The target is a Trp-rich protein of the TIGR02450 family from Betaproteobacteria, or possibly one domain of it: MPVRLNPRKLLLSKWTAVQPQHKEKHFLVTRVLLPDDPSQPITEVELEAVYTRRSRIIAWQALTDSSCWRQGWL

The starting binder is a 115-residue nanobody: QLQLVESGGGLVQAGGSMRLSCAASRNIGYYLMGWHRQAPGKQRELVAKIFRTHTEYADSVKGRFTISRDNTKNTVYLQMNSLKVEDTAVYYCAAETVSEDKIYWGQGTQVTVSS

Structure prediction before any mutation:
């Protein structure tokens, strides 16, 4: 079941890790990193764990892997 | 249970400004807070949301509306500038958190923009 996402619409979207690590289960996209050249595609988002407040930059396509991520706070 | 109370709505002329407030009954620091609106005969739509310092807006209000929060008052604001007749709606405050499987809604406040 492939997930199709529009990275321009990911800001403040809710996510749940299928296999939580480090007490981090629930996440929010807090930034969509826009390229300096607007003709280039968006590749990265900042993903923040809600409870720990730790952030990391990931390729947004990683969120399409349903074995790792589910939409919503589940 | 979290209770949300909106205030600040009313009648305003097109081109004018208005600030809505949403007072929460408890600390909102872990909530994804938002404003939605519903015009007569239409479905409720997202206007803006805020989580900590991060904000997102509907395309129709970008550049005109600003969402903000004051955590010391457990209050979220919506500053609405350059108002249009199309902004006429009931505006609802919403809150979501990971520990609860529901969205909390306020009762709404009417905003009417006249030409």
């Amino acid at each position: 079941m492939p997930v199709r996402l529009n990275p321009r619409k990911l800001l403040l979207s809710k996510w749940t890790a299928v296999q939580p690590q480090h007490k981090e289960k629930h996440f929010l996209v807090t930034r969509v990193l826009l390229p300096d050249d607007p003709s280039q595609p968006i590749t990265e988002v900042e993903l923040e764990a809600v409870y720990t407040r730790r952030s990391r930059i990931i390729a947004w396509q990683a969120l399409t892997d349903s074995s790792c991520w589910r939409q919503g706070w589940l | 249970q979290l209770q949300l109370v909106e205030s600040g709505g009313g009648l305003v002329q097109a081109g004018g400004s208005m600030r809505l407030s949403c007072a929460a009954s408890r600390n909102i620091g872990y909530y994804l807070m938002g404003w939605h609106r519903q015009a007569p005969g239409k479905q409720r739509e997202l206007v803006a949301k805020i989580f900590r310092t991060h904000t997102e807006y509907a395309d129709s209000v970008k550049g005109r509306f600003t969402i903000s929060r004051d955590n010391t008052k457990n209050t979220v604001y919506l500053q609405m500038n350059s108002l249009k007749v199309e902004d006429t709606a009931v505006y609802y405050c919403a809150a979501e958190t990971v520990s609860e499987d529901k969205i909390y809604w306020g009762q709404g406040t009417q905003v009417t923009v006249s030409s």

Numbering runs sequentially along each chain, without an antibody scheme. The target site spans strands and loops, mixing hydrophobic residues (Leu11, Leu12, Leu28, Val50, Trp73) with charged ones (Lys14, Glu48, Arg53). The binder meets it with Leu32 in CDR1, with Lys49, Phe51, Arg52, His54 and Glu56 in CDR2, and with Glu96 and Val98 in CDR3.

All structures and binding effects here are computed, not measured, and may be mistaken. Each variant is built on and compared with the baseline, the best design so far, and its changes are dropped unless it becomes the new baseline.

## Leu32→Trp

Binder Leu32 rests against target Lys14 and Trp73. The Leu32→Trp variant is expected to lose much of its affinity. It has no reliable bound structure, but the large indole ring probably overfills the space that leucine occupies.

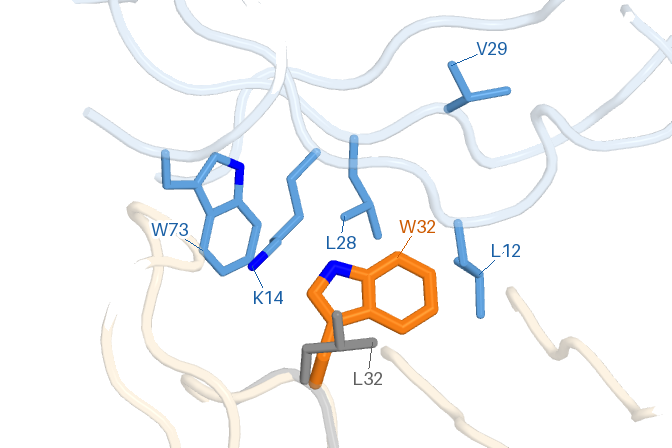
Leu32→Trp overlaid on the baseline pose, with the old side chain gray, the new one orange, and target residues including Lys14 and Trp73 blue. These views use one predicted model apiece and draw its polar contacts as dashes; the text follows the consensus of the predictions, so the two can differ.

## Lys49→His and Glu96→Tyr

Binder Lys49 touches target Leu12 and hydrogen-bonds to its backbone, while Glu96 forms a salt bridge with target Lys14. According to the prediction, the variant with Lys49→His and Glu96→Tyr binds worse than the baseline. Its placement is uncertain. Histidine may fall short of the backbone and tyrosine has no charge for a salt bridge, so either change could be responsible.

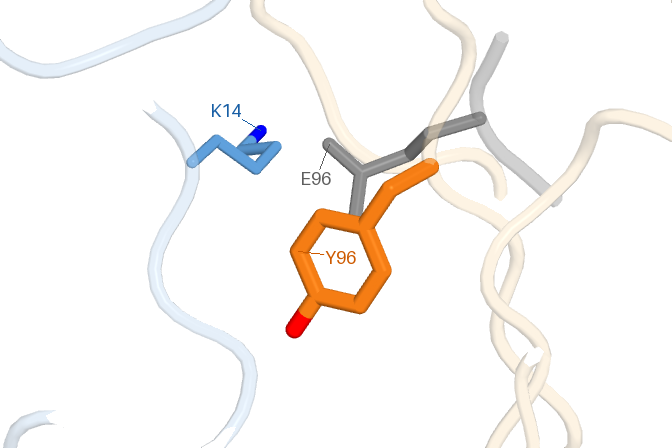
Glu96→Tyr beside target Lys14.

## Glu56→Met

Binder Glu56 lies against target Leu11 and Leu12. The predicted effect of Glu56→Met is to strengthen binding greatly. Methionine touches the same leucines, so the gain likely comes from better-matched chemistry: a carboxylate is costly to shield from water, whereas a flexible nonpolar chain suits this greasy patch. This variant becomes the baseline.

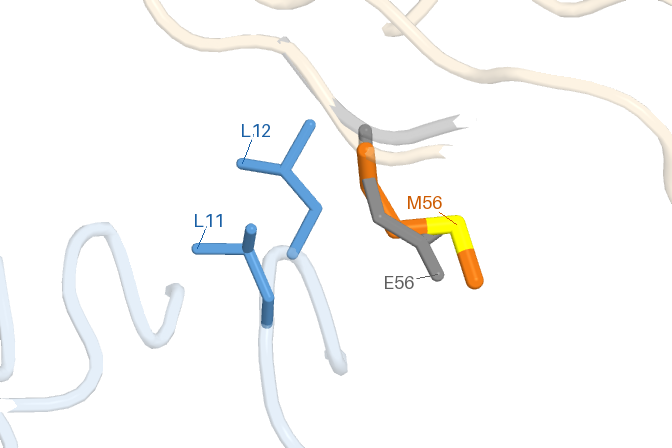
Glu56→Met beside target Leu11 and Leu12.

## His54→Tyr and Val98→Ile

Binder His54 touches target Thr30 and hydrogen-bonds to its backbone, and Val98 sits among target His26, Val50 and Trp73. In the computational screen, His54→Tyr with Val98→Ile leaves binding about the same.

Tyr54 contacts target Leu12, Thr30 and Glu48, and its hydrogen bond goes to Glu48. Ile98 adds target Tyr51, while binder Phe51 reaches target Val50 and Trp73. Extra contacts do not necessarily make a better design.

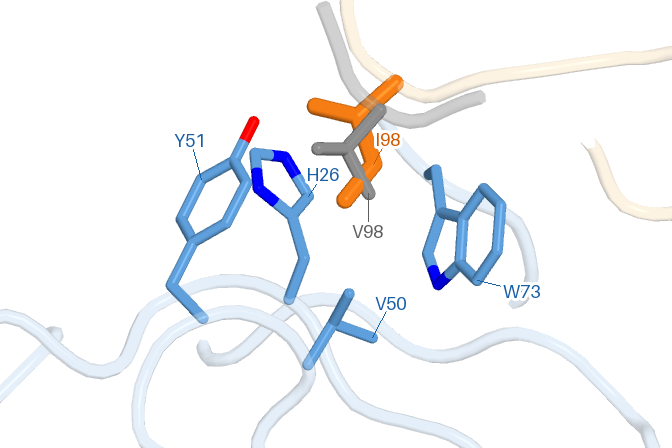
Val98→Ile among target His26, Val50, Tyr51 and Trp73.

## Ser99→Gly

Binder Ser99, in CDR3, makes no lasting contact with the target. Modeling suggests that with Ser99→Gly the binder roughly retains its affinity. Glycine also stays clear of the target, so the serine side chain appears dispensable.

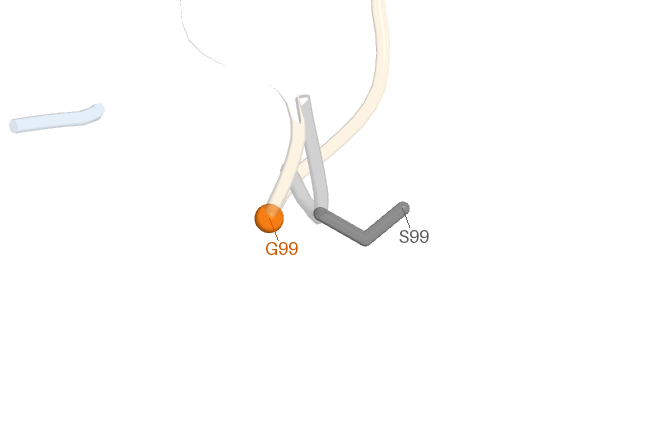
Ser99→Gly, with no target residue close enough to show.

## Phe51→Asn and Thr97→Asp

Binder Phe51 leans on target Leu28, and Thr97 in CDR3 only grazes target Trp73. In the variant with Phe51→Asn and Thr97→Asp, the modeled interaction is much weaker. No dependable pose emerges. Losing an aromatic ring beside a leucine is a plausible cause, though the new negative charge may contribute.

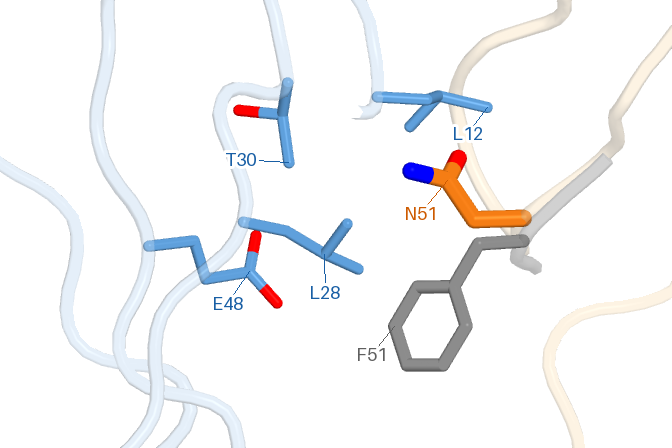
Phe51→Asn overlaid on the baseline pose, near target Leu12, Leu28, Thr30 and Glu48.

## His54→Tyr

Binder His54, which contacts target Thr30, now changes alone. The His54→Tyr variant is expected to keep about the baseline's affinity. Tyrosine still touches Thr30 but trades the backbone hydrogen bond for one to target Glu48, apparently an even exchange.

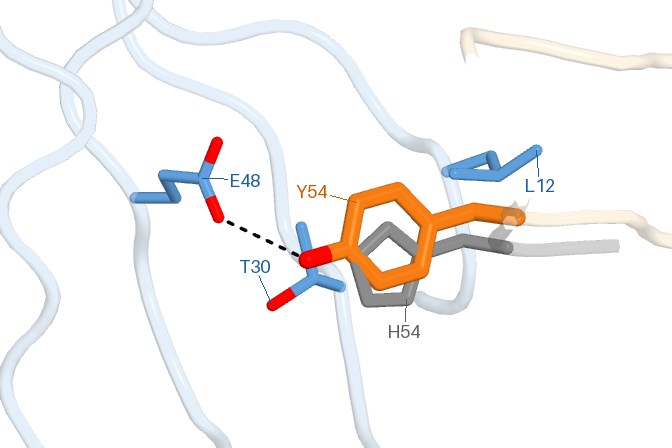
His54→Tyr near target Leu12, Thr30 and Glu48.

## Glu96→Phe

Binder Glu96 pairs with the positive charge of target Lys14. According to the prediction, the Glu96→Phe variant binds far worse than the baseline. It cannot be placed with confidence. Because this change stands alone, it suggests that the salt bridge matters, that a bulky ring fits poorly here, or both.

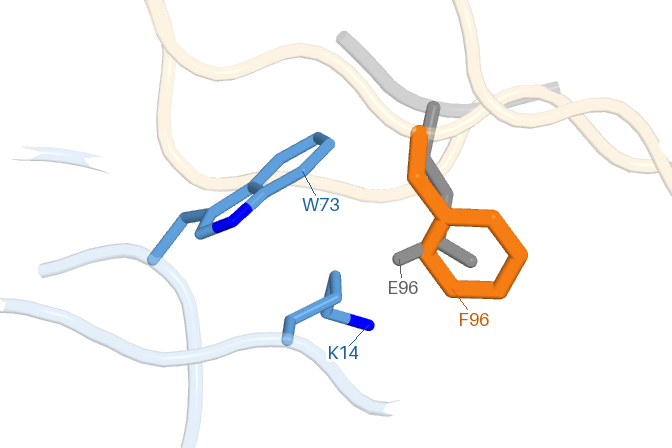
Glu96→Phe near target Lys14 and Trp73.

## Val98→Leu

Binder Val98 nestles against target His26, Val50 and Trp73. The computed effect of Val98→Leu is to weaken binding. Leucine keeps those neighbors and adds target Tyr51, so the contacts do not explain the loss. It branches farther from the backbone than valine, a shape that may fit less well.

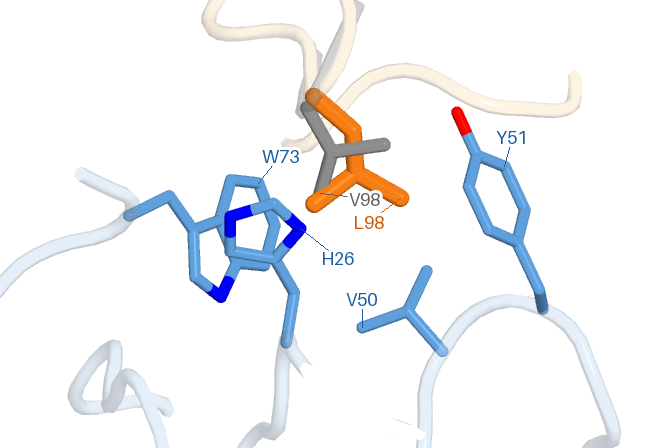
Val98→Leu among target His26, Val50, Tyr51 and Trp73.

## Phe51→Arg and Thr97→Ser

Binder Phe51 contacts target Leu28, while Thr97 brushes target Trp73. In the computational screen, Phe51→Arg with Thr97→Ser weakens binding sharply. The bound arrangement is unresolved. A charged group probably suits this hydrophobic spot poorly, although the two changes cannot be separated.

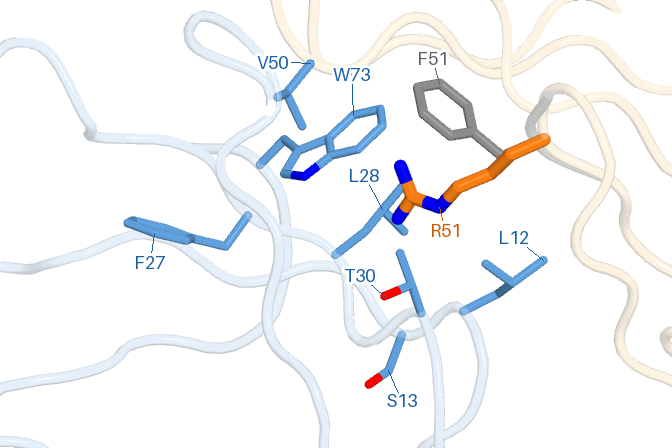
Phe51→Arg overlaid on the baseline pose, near target residues including Leu28, Val50 and Trp73.

## Leu32→Ile

Binder Leu32 lies against target Lys14 and Trp73. Modeling suggests that with Leu32→Ile the binder loses a great deal of affinity. Isoleucine touches the same residues, so contacts alone offer no explanation. Together with the tryptophan result, this hints that the site favors leucine's particular shape.

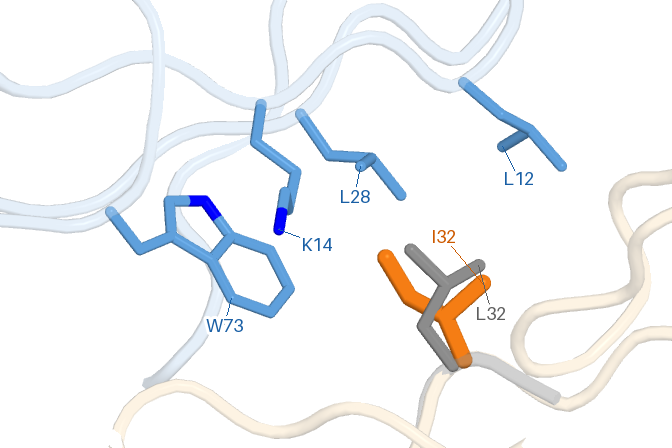
Leu32→Ile near target Leu12, Lys14, Leu28 and Trp73.

## Val98→Ile

Binder Val98, next to target His26, Val50 and Trp73, is the only residue changed here. In the Val98→Ile variant, the predicted interaction is essentially preserved. Isoleucine keeps those contacts, and binder Phe51 picks up target Val50. Like valine, isoleucine branches at its first side-chain carbon, which may be why it is tolerated better than leucine.

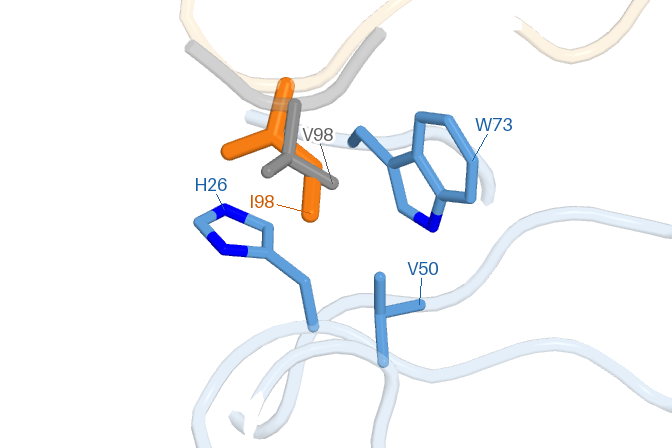
Val98→Ile beside target His26, Val50 and Trp73.

## Lys49→Met and Met56→Ile

Binder Lys49 hydrogen-bonds to the backbone of target Leu12, and Met56 covers target Leu11 and Leu12. The variant with Lys49→Met and Met56→Ile is expected to lose much of its affinity. Met49 still touches Leu12 but makes no hydrogen bond, while Ile56 contacts both leucines. The missing bond is a likely cause, but the stiffer isoleucine could also cost something.

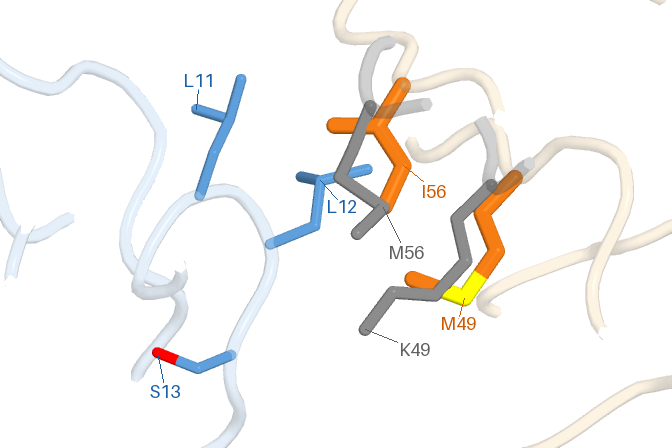
Lys49→Met and Met56→Ile near target Leu11, Leu12 and Ser13.

## Arg52→Asn and Glu96→Lys

Binder Arg52 forms a salt bridge with target Glu48 and lies against target Arg53 despite their like charges. Binder Glu96 pairs with target Lys14. According to the prediction, the variant with Arg52→Asn and Glu96→Lys binds far worse than the baseline. There is no trustworthy pose, but neither new residue can form the old salt bridge, and Lys96 may repel Lys14.

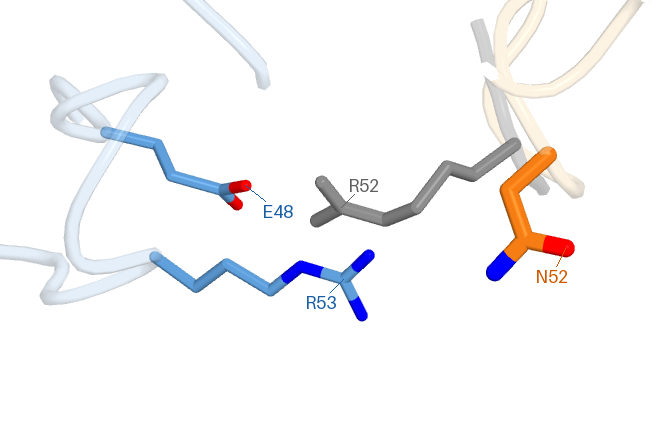
Arg52→Asn overlaid on the baseline pose, near target Glu48 and Arg53.

## Tyr30→Leu

Binder Tyr30, in CDR1, has no consistent contact with the target. The predicted effect of Tyr30→Leu is to strengthen binding. Leucine has no such contact either, so the interface does not explain the gain, though an effect on loop shape is possible. Leu30 joins Met56 in the baseline.

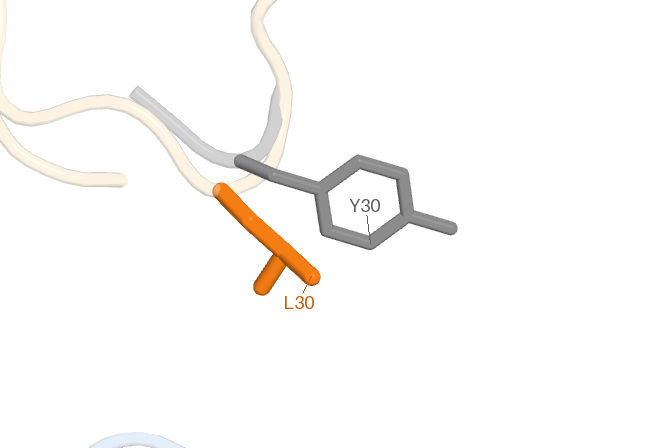
Tyr30→Leu, with no target residue close enough to show.

## His54→Tyr and Thr97→Lys

In this baseline, binder His54 rests on target Thr30, and Thr97 skims target Trp73. In the computational screen, His54→Tyr with Thr97→Lys strengthens binding, and both changes enter the baseline.

Tyr54 touches target Leu12, Thr30 and Glu48 and hydrogen-bonds to Glu48, while Lys97 still hardly reaches Trp73. Binder Phe51 gains target Val50 and Trp73, and binder Asp101 meets target Leu74. His54→Tyr alone makes little difference on the earlier baseline, so Lys97 or the combination may matter, but no variant isolates Lys97.

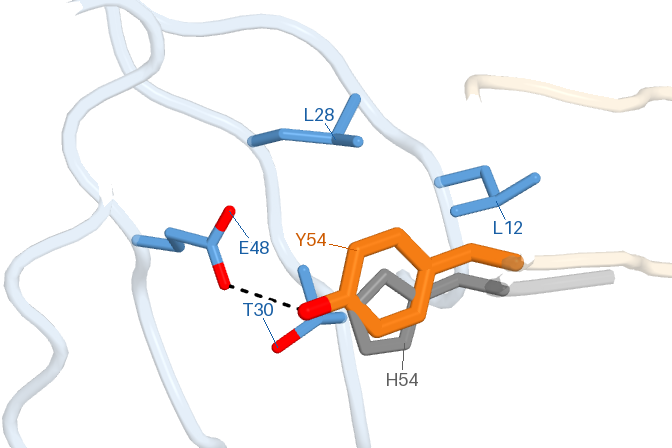
His54→Tyr near target Leu12, Leu28, Thr30 and Glu48.

## Arg52→Lys

Binder Arg52 pairs with target Glu48, hydrogen-bonds to the backbone of target Val50 and lies against target Arg53. Modeling suggests that with Arg52→Lys the binder loses much of its affinity.

Lysine keeps the salt bridge and stays near the like charge of Arg53, but it loses the backbone bond and the close fit against Arg53. Binder Phe51 also parts from target Val50 and Trp73, and Tyr54 no longer rests against Glu48. Charge alone seems insufficient, and arginine's flat guanidinium group may help seat the whole loop.

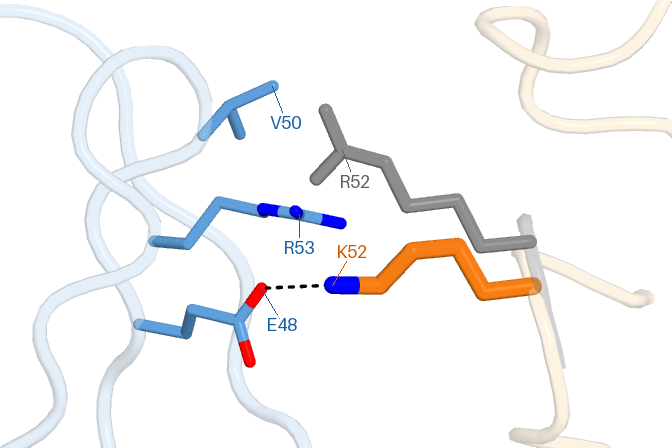
Arg52→Lys near target Glu48, Val50 and Arg53.

## Phe51→Leu and Tyr54→Asn

Binder Phe51 contacts target Leu28, Val50 and Trp73, and Tyr54 spans target Leu12, Thr30 and Glu48. In the variant with Phe51→Leu and Tyr54→Asn, the computed interaction is greatly weakened. Leu51 retains only Leu28, and Asn54 only Thr30, without the hydrogen bond to Glu48. The smaller side chains probably cover too little surface, though each one's share is unknown.

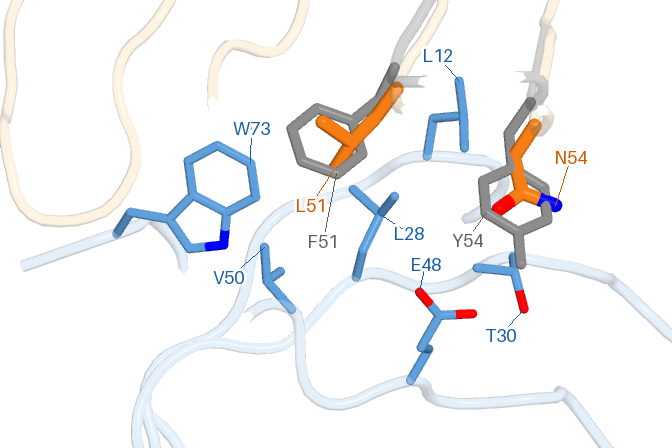
Phe51→Leu and Tyr54→Asn near target Leu12, Leu28, Thr30, Glu48, Val50 and Trp73.

## The resulting design and the target's preferences

The best design carries Tyr30→Leu, His54→Tyr, Glu56→Met and Thr97→Lys: QLQLVESGGGLVQAGGSMRLSCAASRNIGLYLMGWHRQAPGKQRELVAKIFRTYTMYADSVKGRFTISRDNTKNTVYLQMNSLKVEDTAVYYCAAEKVSEDKIYWGQGTQVTVSS

It is predicted to bind far better than the starting nanobody, and its interface is modeled with moderate confidence.

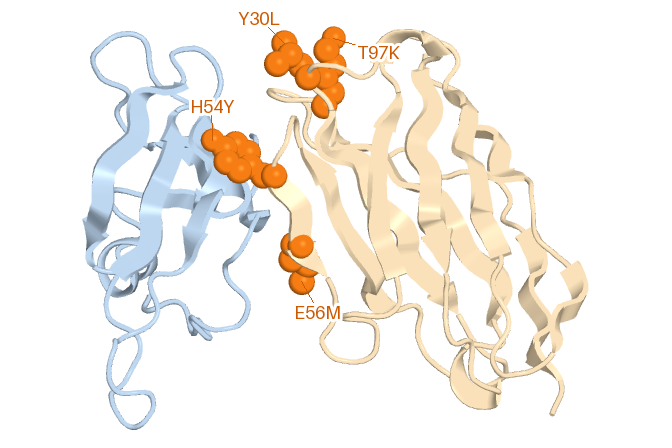
The whole final complex, with the target pale blue, the binder pale orange and the side chains that differ from the start as orange spheres.

The predictions favor a binder with closely fitted nonpolar side chains. These are methionine at 56 over target Leu11 and Leu12, leucine at 32 against target Lys14 and Trp73, and valine or isoleucine at 98 beside target His26, Val50 and Trp73. Phenylalanine at 51 also appears preferred, although it only changes alongside other residues.

Around these, the predictions favor specific polar partners: arginine at 52 for target Glu48 and the Val50 backbone, glutamate at 96 for target Lys14, and probably lysine at 49 for the target Leu12 backbone. Binder Leu30 and the pair of Tyr54 and Lys97 help for less certain reasons, and position 99 accepts glycine.

They disfavor glutamate at 56, an aromatic ring at 96, tryptophan at 32 and probably polar or smaller residues at 51. Conservative changes also need care, since isoleucine at 32, lysine at 52 and leucine at 98 each lower the predicted affinity.